# Nanobody variants against an OmpH family protein

The target is an OmpH family outer membrane protein from Hymenobacter. Its site is a mostly helical stretch near the C-terminus, where charged side chains lie among aromatic and small nonpolar ones.

Target sequence: MKNTLYSLLLVGAFFSTSVLATAATNDTPAVAARAKTLTRQIADKTRLSEGQYVKVKQLNLRMLSEVENVKKQLAADPAALDQRLAEVQDHYEWDLAAILWPRQMAVYSEAKASMTALNIR

Starting nanobody (VHH): EVQLVESGGGVVQPGGSLRLSCAASGFTLSSYRMYWYRQAAGIERELIATIKPDGSTKYVDSVKGRFTISRDNSENTMYLQMNSLRAEDTGLYYCARSDSGNRYRLYWGQGTLVTVSS

Structure prediction before any mutation:
């Protein structure tokens, strides 16, 4: 799908042009550590398979890198930042729901308030 | 009291089309995030599509471009238009509604069977 809104240029594999090279560019040690922690929190609660664990870890890294990029880009516009972070969270939970089984996703949803590494808003 | 009833399943040849319906009662369908899942024999239910209260939709890659989720709010009914059907689309199709407090605690219908075979 190449005809997307300007806000879609970066996140999903279905979004365009050289996308993986333009994917999350903010993979600092802090972002990587937070992604590892979040992945462990999800795995502990939902009992991920090995295949799910790998996919969730990559998803978490991408999401948290995007969060850092959005915070930098919109630092001067709190309303736009809040809206964009809500969109990032919604897209994340869609992608997560496609990796997890329904029973695992229900457990995640009940437990997510206690996952401190997930607090992006 | 919340009830979801799927219909429209059947036997179809590869390349064919079907339209599934999900009739909702006990709630206003357009007020909730709604989902389609499917279940092939021997595996867990898998997510295929969603429609949000604002009308926006998302699809998993395996169905994108072939399936379209929609709704008719006056009939309190959600639809799944399935085109270019393949053998791997065979399975039991469920509609599901999110819970108002936890969007991933789902209310399920009983499912409608889709068989794609020559």
């Amino acid at each position: 799908m190449k005809n997307t809104l300007y806000s879609l240029l970066l996140v999903g594999a279905f979004f365009s042009t050289s996308v993986l090279a333009t994917a999350a560019t903010n993979d600092t040690p802090a972002v990587a550590a937070r992604a590892k922690t979040l992945t462990r929190q999800i795995a502990d609660k939902t009992r991920l398979s090995e295949g799910q664990y790998v996919k969730v870890k990559q998803l978490n890294l991408r999401m948290l890198s995007e969060v850092e990029n959005v915070k930098k880009q919109l630092a001067a516009d709190p309303a736009a930042l809040d809206q964009r972070l809500a969109e990032v969270q919604d897209h994340y939970e869609w992608d997560l729901a496609a990796i997890l089984w329904p029973r695992q996703m229900a457990v995640y949803s009940e437990a997510k308030a206690s996952m401190t590494a997930l607090n992006i808003r | 009291e919340v009830q979801l009833v799927e219909s429209g399943g059947g036997v179809v040849q590869p390349g064919g089309s079907l339209r599934l319906s999900c009739a909702a009662s006990g709630f206003t369908l357009s007020s909730y995030r709604m989902y389609w899942y499917r279940q092939a024999a021997g595996i867990e239910r898998e997510l295929i599509a969603t429609i949000k209260p604002d009308g926006s939709t998302k699809y998993v890659d395996s169905v994108k471009g072939r399936f379209t989720i929609s709704r008719d709010n006056s009939e309190n009914t959600m639809y799944l238009q399935m085109n270019s059907l393949r053998a791997e689309d065979t399975g039991l199709y469920y509609c599901a509604r999110s819970d108002s407090g936890n969007r991933y605690r789902l209310y399920w219908g009983q499912g409608t069977l889709v068989t794609v075979s020559s």

Numbering runs sequentially along each chain and follows no antibody scheme. All structures and changes in binding described here are computed, and none is measured.

At the start, the binder's Arg33, Lys52, Lys58 and Arg103 form salt bridges with target Asp90. Its framework and CDR2 cover target Trp94, the framework also meets target Trp101 and Pro102, and CDR3 reaches target Glu93, Met105, Ser109 and Glu110. Each design adds one mutation to the best design so far and is compared with it. Only improvements are carried forward.

## 1. N102I

With N102I in CDR3, predicted binding is greatly reduced. The binder's Asn102 hydrogen-bonds to target Ser109, whereas the variant cannot be placed reliably on the target, so its contacts are unknown. Isoleucine is nonpolar and branches next to the backbone, which may suit this loop position poorly.

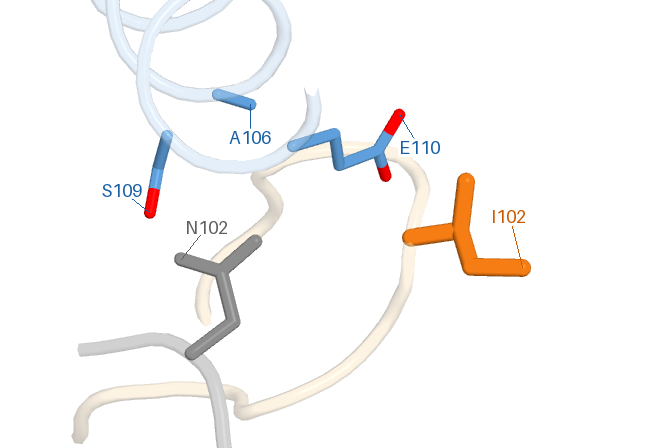
N102I laid onto the earlier pose, with the old side chain gray, the new one orange, and target Ala106, Ser109 and Glu110 blue. Each close-up shows one of several predicted models, with close polar atoms joined by dashes; the text follows the consensus of the predictions, so the two can differ.

## 2. N102H

N102H is predicted to be harmless, though it brings no gain. His102 only grazes target Ser109 and Glu110, while binder Tyr104 gains contact with target Ala97. The hydrogen bond from position 102 to target Ser109 thus appears dispensable, and its loss alone is unlikely to explain the isoleucine result.

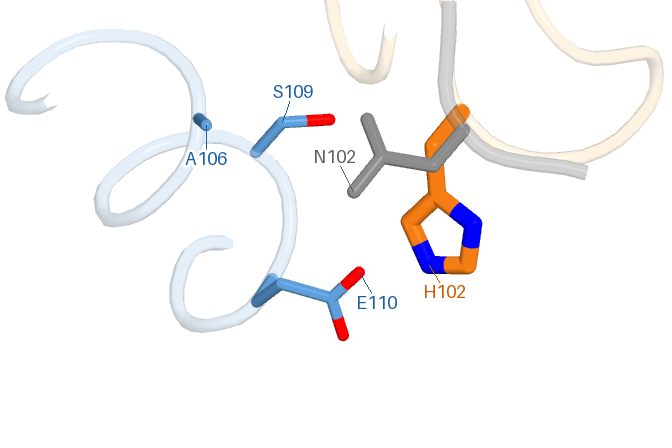
N102H beside target Ala106, Ser109 and Glu110.

## 3. Y104N

The CDR3 mutation Y104N underperforms badly in silico. The binder's Tyr104 hydrogen-bonds to target Glu93 and lies against Glu93, Met105 and Ser109. With asparagine, no dependable binding arrangement emerges. A short amide can still form hydrogen bonds, but probably cannot cover the surface that the ring does.

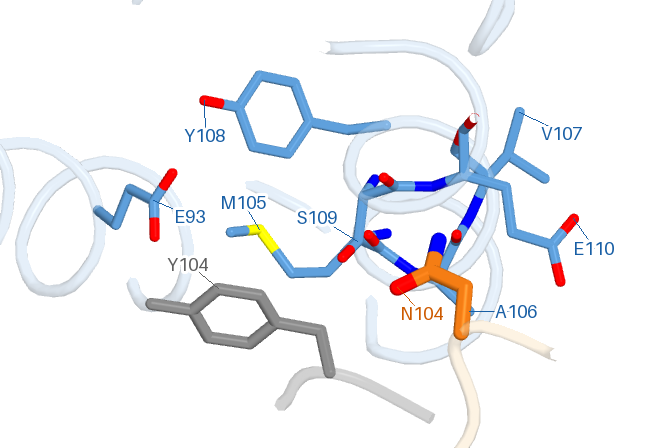
Y104N superimposed on the earlier pose, near target Glu93 and Met105 through Glu110.

## 4. Y104L

Y104L is predicted to be severely damaging. Leucine removes the ring and hydroxyl that meet the target around Glu93, and the model gives no trustworthy placement for the variant. Taken with asparagine, this suggests that hydrophobicity alone is insufficient and that the position needs a large, flat side chain.

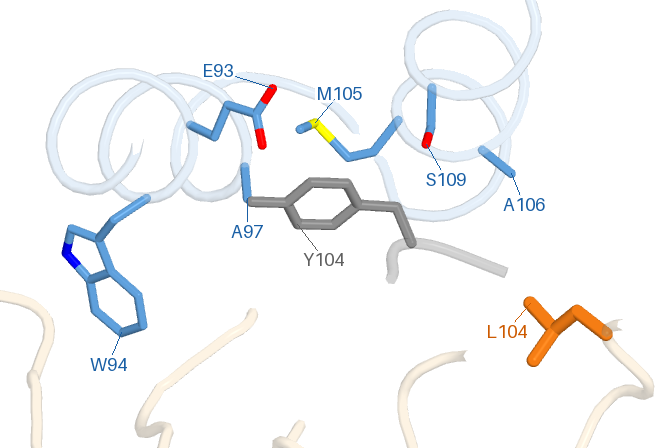
Y104L overlaid on the earlier pose, among target residues including Glu93, Ala97, Met105 and Ser109.

## 5. T50Q

T50Q in CDR2 outperforms the starting design by a wide margin in silico. Threonine and glutamine both rest against target Trp94, so the contacts alone do not explain the gain. The longer glutamine, unbranched near the backbone, may fit the broad indole ring better. Gln50 is carried forward.

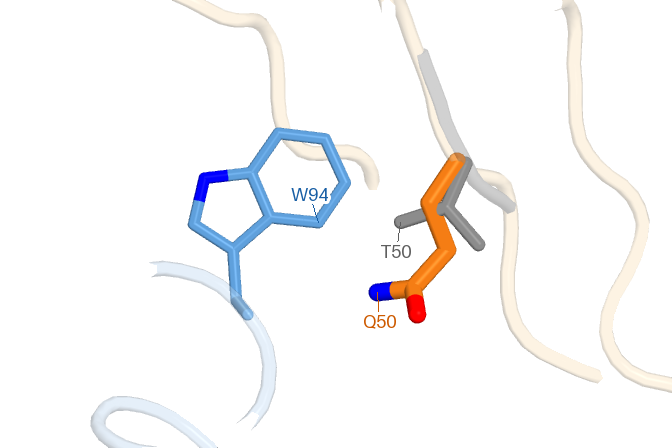
T50Q next to target Trp94.

## 6. K58R

Predicted binding is improved by K58R, also in CDR2. In the best design so far, Lys58 forms a salt bridge with target Asp90, hydrogen-bonds to His91 and touches Trp94. Arginine keeps the salt bridge, hydrogen-bonds instead to the Asp90 backbone, and lies against Asp90, His91 and Trp94. Binder Leu47 also gains contact with target Ala98.

The flat guanidinium group may help by offering more packing surface with the same charge. Arg58 is kept alongside Gln50.

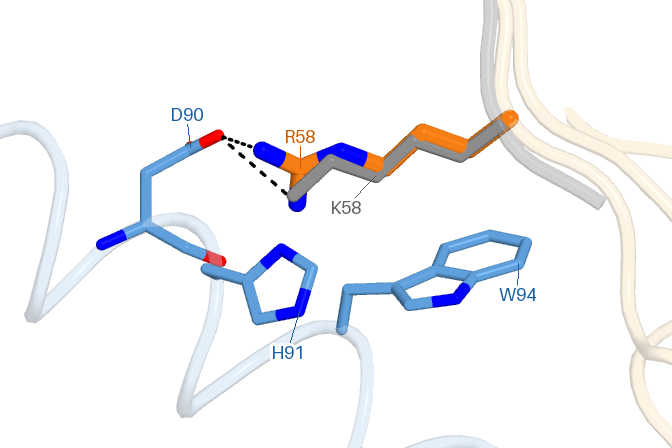
K58R with target Asp90, His91 and Trp94.

## 7. R103E

R103E reverses a charge in CDR3 and leaves predicted binding essentially unchanged. The binder's Arg103 forms salt bridges with target Asp90 and Glu93. Glutamate gives these up and brings a like charge close to Glu93, while binder Asn102 gains a hydrogen bond to the backbone of target Ala106.

That bond may compensate, or the bridges may be worth little, as is common when charged groups can interact with water instead.

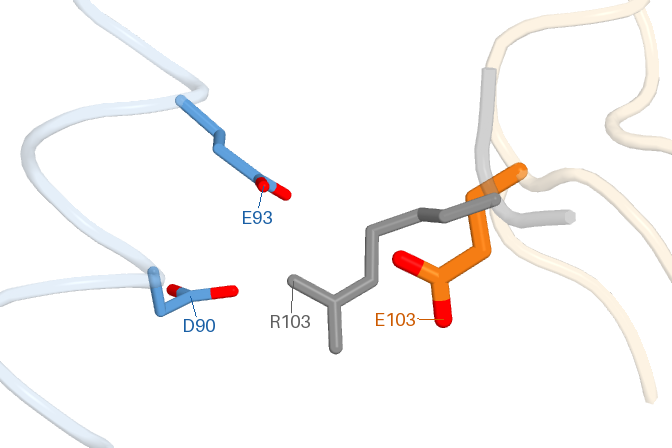
R103E near target Asp90 and Glu93.

## 8. Y59P

Y59P in CDR2 is predicted to be very harmful. Tyrosine and proline alike make only glancing contact with target Trp94, but other residues are affected. Binder Arg58 loses its salt bridge to target Asp90 and its packing against His91, and binder Leu47 loses target Ala98. Binder Asn102 gains a hydrogen bond to the target's Ala106 backbone.

Proline restricts the backbone and lacks an amide hydrogen, so it probably distorts the strand that presents Arg58.

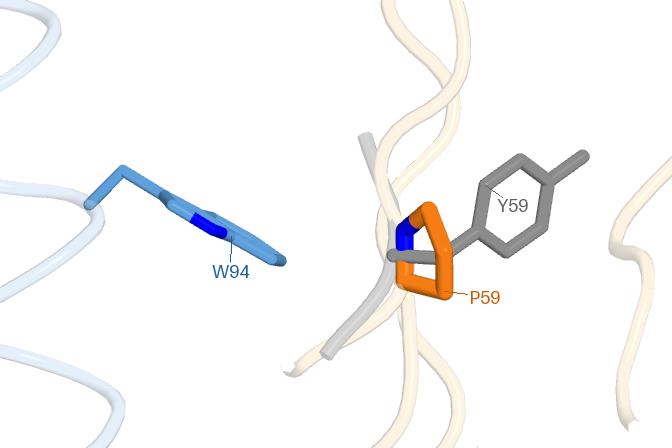
Y59P beside target Trp94.

## 9. R58T

The design carrying R58T underperforms in silico. Where arginine engages target Asp90, His91 and Trp94, threonine meets only Trp94, and binder Leu47 loses contact with target Ala98. The lost contacts may contribute, as may an awkward fit of threonine's branched shape.

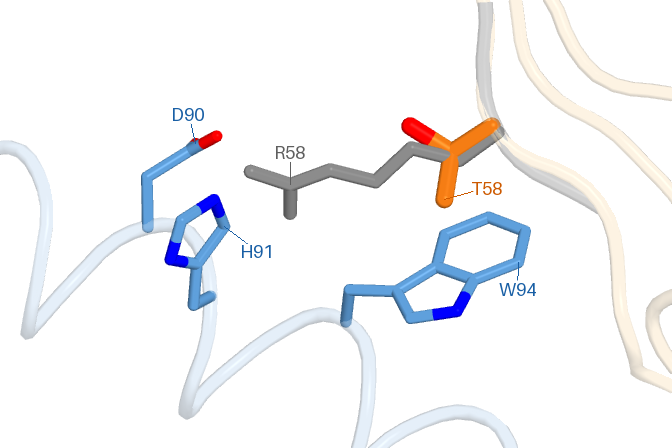
R58T alongside target Asp90, His91 and Trp94.

## 10. Y104W

Y104W is predicted to be advantageous. In the best design so far, Tyr104 rests against target Ala97 and Met105. Tryptophan retains these contacts, extends to target Glu93 and Ser109, and hydrogen-bonds to Glu93.

The indole offers a broader face and an NH donor. A preference for a large aromatic donor would account for both this gain and the losses with asparagine and leucine. Trp104 is carried forward with Gln50 and Arg58.

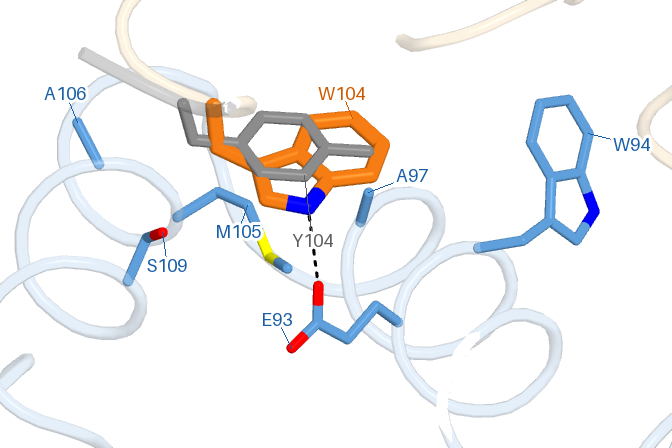
Y104W among target Glu93, Trp94, Ala97, Met105, Ala106 and Ser109.

## 11. D54S

Predicted binding is about the same after D54S in CDR2. Neither aspartate nor serine makes lasting contact with the target, which probably explains the tolerance. The salt bridge between binder Glu44 and target Arg103 disappears without evident cost.

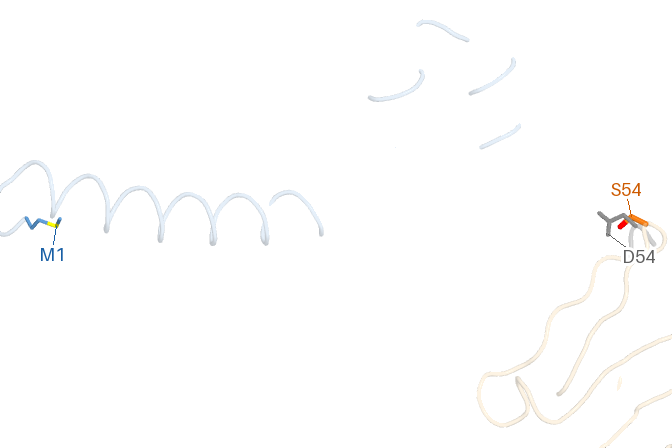
D54S shown with target Met1.

## 12. R103L

R103L is predicted to be tolerated, with no clear change either way. Leucine gives up the salt bridges to target Asp90 and Glu93 and merely brushes Ser109. Binder Asn102 gains a hydrogen bond to the target's Ala106 backbone and binder Trp104 reaches target Trp94, while binder Arg45 loses target Pro102. As with glutamate, the result suggests that positive charge is optional here.

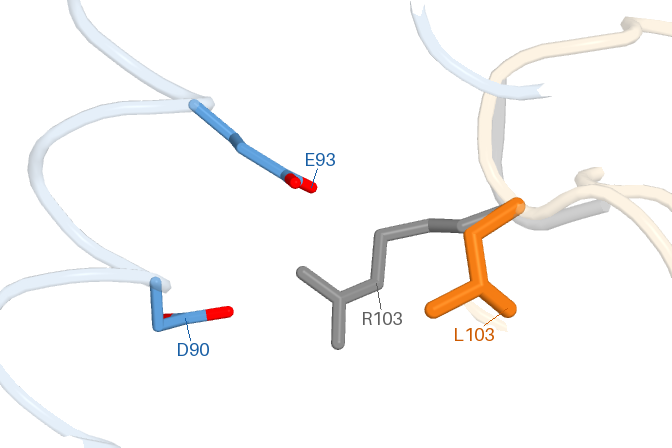
R103L beside target Asp90 and Glu93.

## 13. R58N

R58N performs on a par with the best design so far in silico. Arg58 here forms a salt bridge with target Asp90, hydrogen-bonds to His91, and lies against His91 and Trp94. Asparagine keeps only the Trp94 contact, and binder Arg45 loses target Pro102.

Threonine keeps the same contact yet underperforms, so the contacts do not explain the difference. Shape may matter, or binder Trp104, absent from the threonine design, may cushion the loss. Arg58 stays.

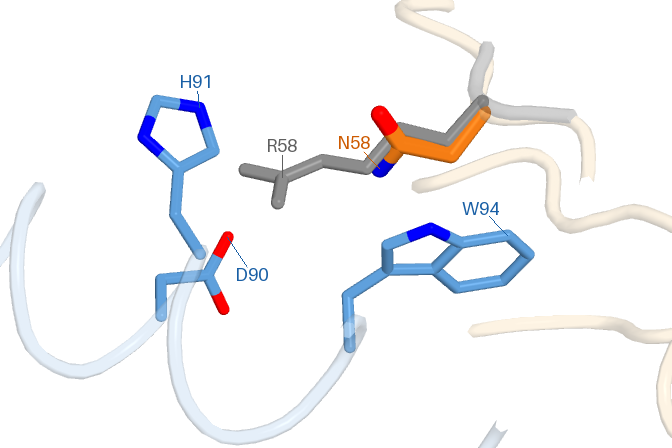
R58N near target Asp90, His91 and Trp94.

## 14. Q50V

Q50V is predicted to be harmful. Valine, like glutamine, sits against target Trp94, while binder Glu44 loses its salt bridge to target Arg103. That bridge also disappears harmlessly with D54S, so a likelier cause is valine's short, branched shape, which resembles threonine's.

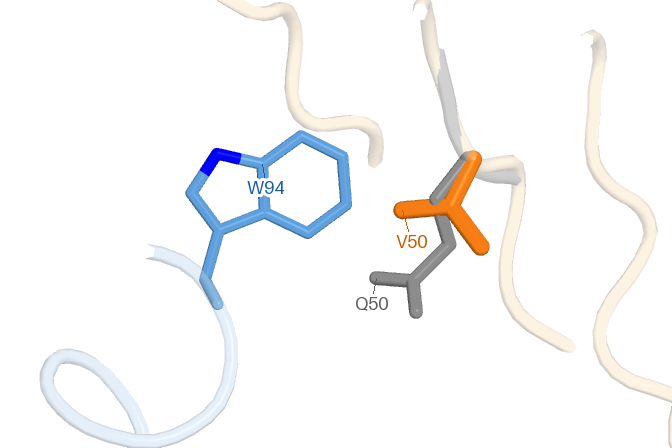
Q50V at target Trp94, with the earlier binder laid onto the new pose.

## 15. N102Y

With N102Y, predicted binding is effectively unchanged. In the best design so far, Asn102 hydrogen-bonds to target Ser109 and Glu110 and touches Ser109. Tyrosine exchanges these contacts for packing against Glu110, so the position appears to have room for a large ring.

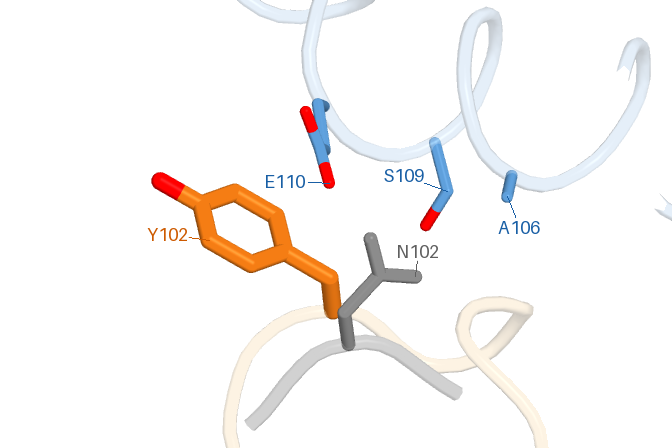
N102Y with target Ala106, Ser109 and Glu110.

## 16. Q50T

Q50T restores the starting residue and reduces predicted binding. Contact with target Trp94 persists, so the explanation presumably lies in finer details of fit. Glutamine is favored over threonine both with and without the binder's Arg58 and Trp104.

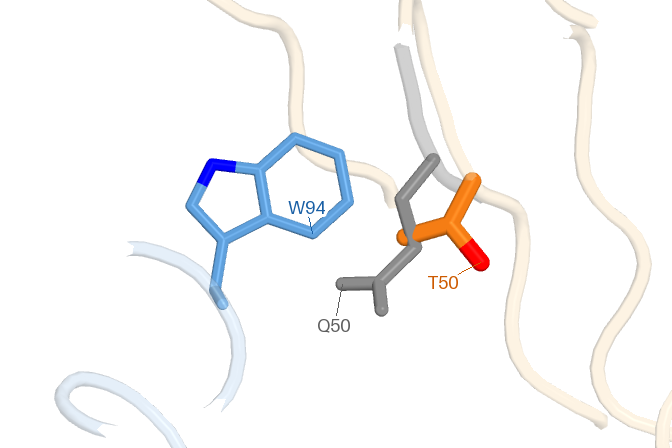
Q50T beside target Trp94.

## 17. N102R

N102R is predicted to be harmless but no better. Arginine replaces asparagine's hydrogen bonds to target Ser109 and Glu110 with packing and a salt bridge to Glu110. The trade seems even, perhaps because ordering a long side chain and stripping away its water offsets the attraction.

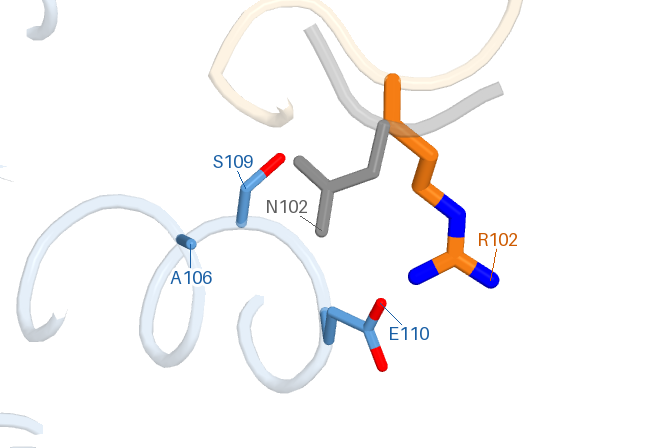
N102R near target Ala106, Ser109 and Glu110.

## 18. R58Y

In silico, R58Y underperforms the best design so far. Tyrosine lies against target Asp90, His91 and Trp94 and hydrogen-bonds to Asp90, but lacks arginine's salt bridge and its hydrogen bond to His91. In the framework, binder Glu44 loses its bridge to target Arg103 and binder Arg45 loses target Pro102. Binder Asn102 gains a hydrogen bond to the target's Ala106 backbone.

Since neutral asparagine is tolerated, lost charge is unlikely to be the whole cause. The rigid ring may shift how the binder sits.

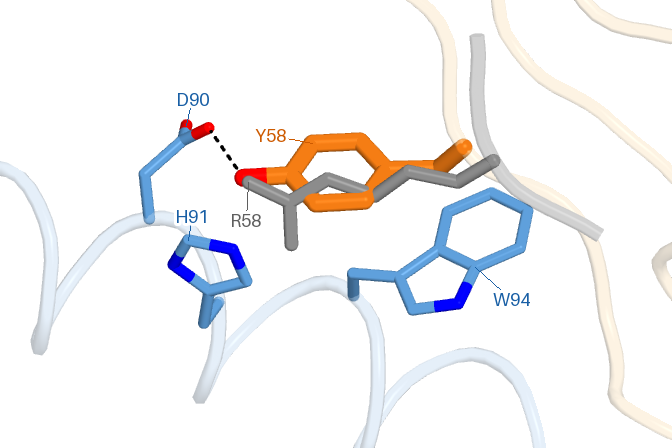
R58Y among target Asp90, His91 and Trp94.

## 19. R103A

R103A leaves predicted binding much as it is. Alanine forfeits the salt bridges to target Asp90 and Glu93 and scarcely reaches Ser109. Binder Asn102 again gains the hydrogen bond to the target's Ala106 backbone, and binder Arg45 loses target Pro102. With glutamate, leucine and alanine all tolerated, this arginine appears to add little overall.

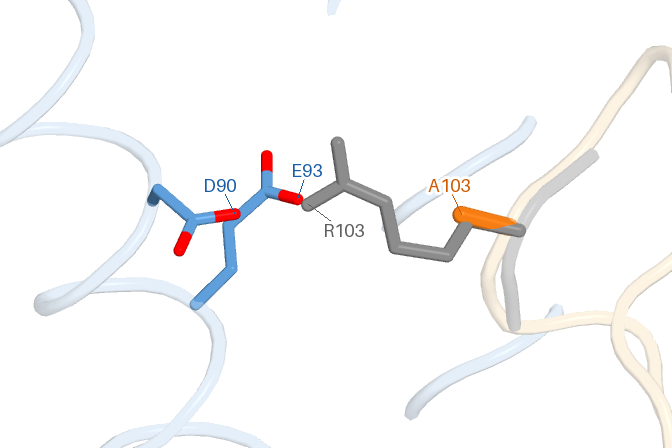
R103A alongside target Asp90 and Glu93.

## What the predictions favor

The best design overall is design 10, which combines T50Q, K58R and Y104W. It far outperforms the start in silico, and its interface is modelled with confidence.

Final sequence: EVQLVESGGGVVQPGGSLRLSCAASGFTLSSYRMYWYRQAAGIERELIAQIKPDGSTRYVDSVKGRFTISRDNSENTMYLQMNSLRAEDTGLYYCARSDSGNRWRLYWGQGTLVTVSS

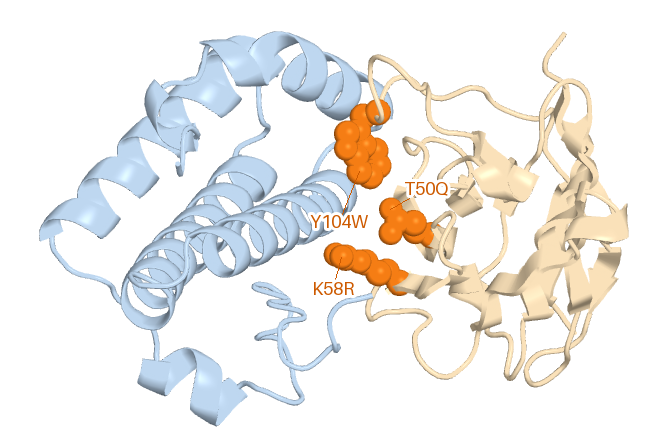
The final complex, with the target pale blue, the binder pale orange, and the side chains changed by T50Q, K58R and Y104W as orange spheres.

The predictions favor a large aromatic hydrogen-bond donor at binder position 104, with tryptophan the best tried, to cover target Glu93, Ala97, Met105 and Ser109. They favor glutamine at position 50 against target Trp94. At position 58 they favor arginine, spanning target Asp90, His91 and Trp94, although asparagine does about as well in the final background.

Around these positions, binder Arg33 and Lys52 pair with target Asp90, and binder Arg105 with target Glu110. Binder Leu47 covers target Trp94, Ala97 and Ala98, while binder Tyr37, Glu44, Arg45 and Trp108 meet the target's Trp101 to Arg103 segment. None of these binder residues is varied, so their individual importance is untested.

Binder positions 54 and 103 accept the replacements tried, and position 102 accepts histidine, tyrosine and arginine, so a modelled salt bridge need not mean better predicted binding. The predictions disfavor asparagine or leucine at 104, threonine or valine at 50, threonine or tyrosine at 58, isoleucine at 102, and proline at 59.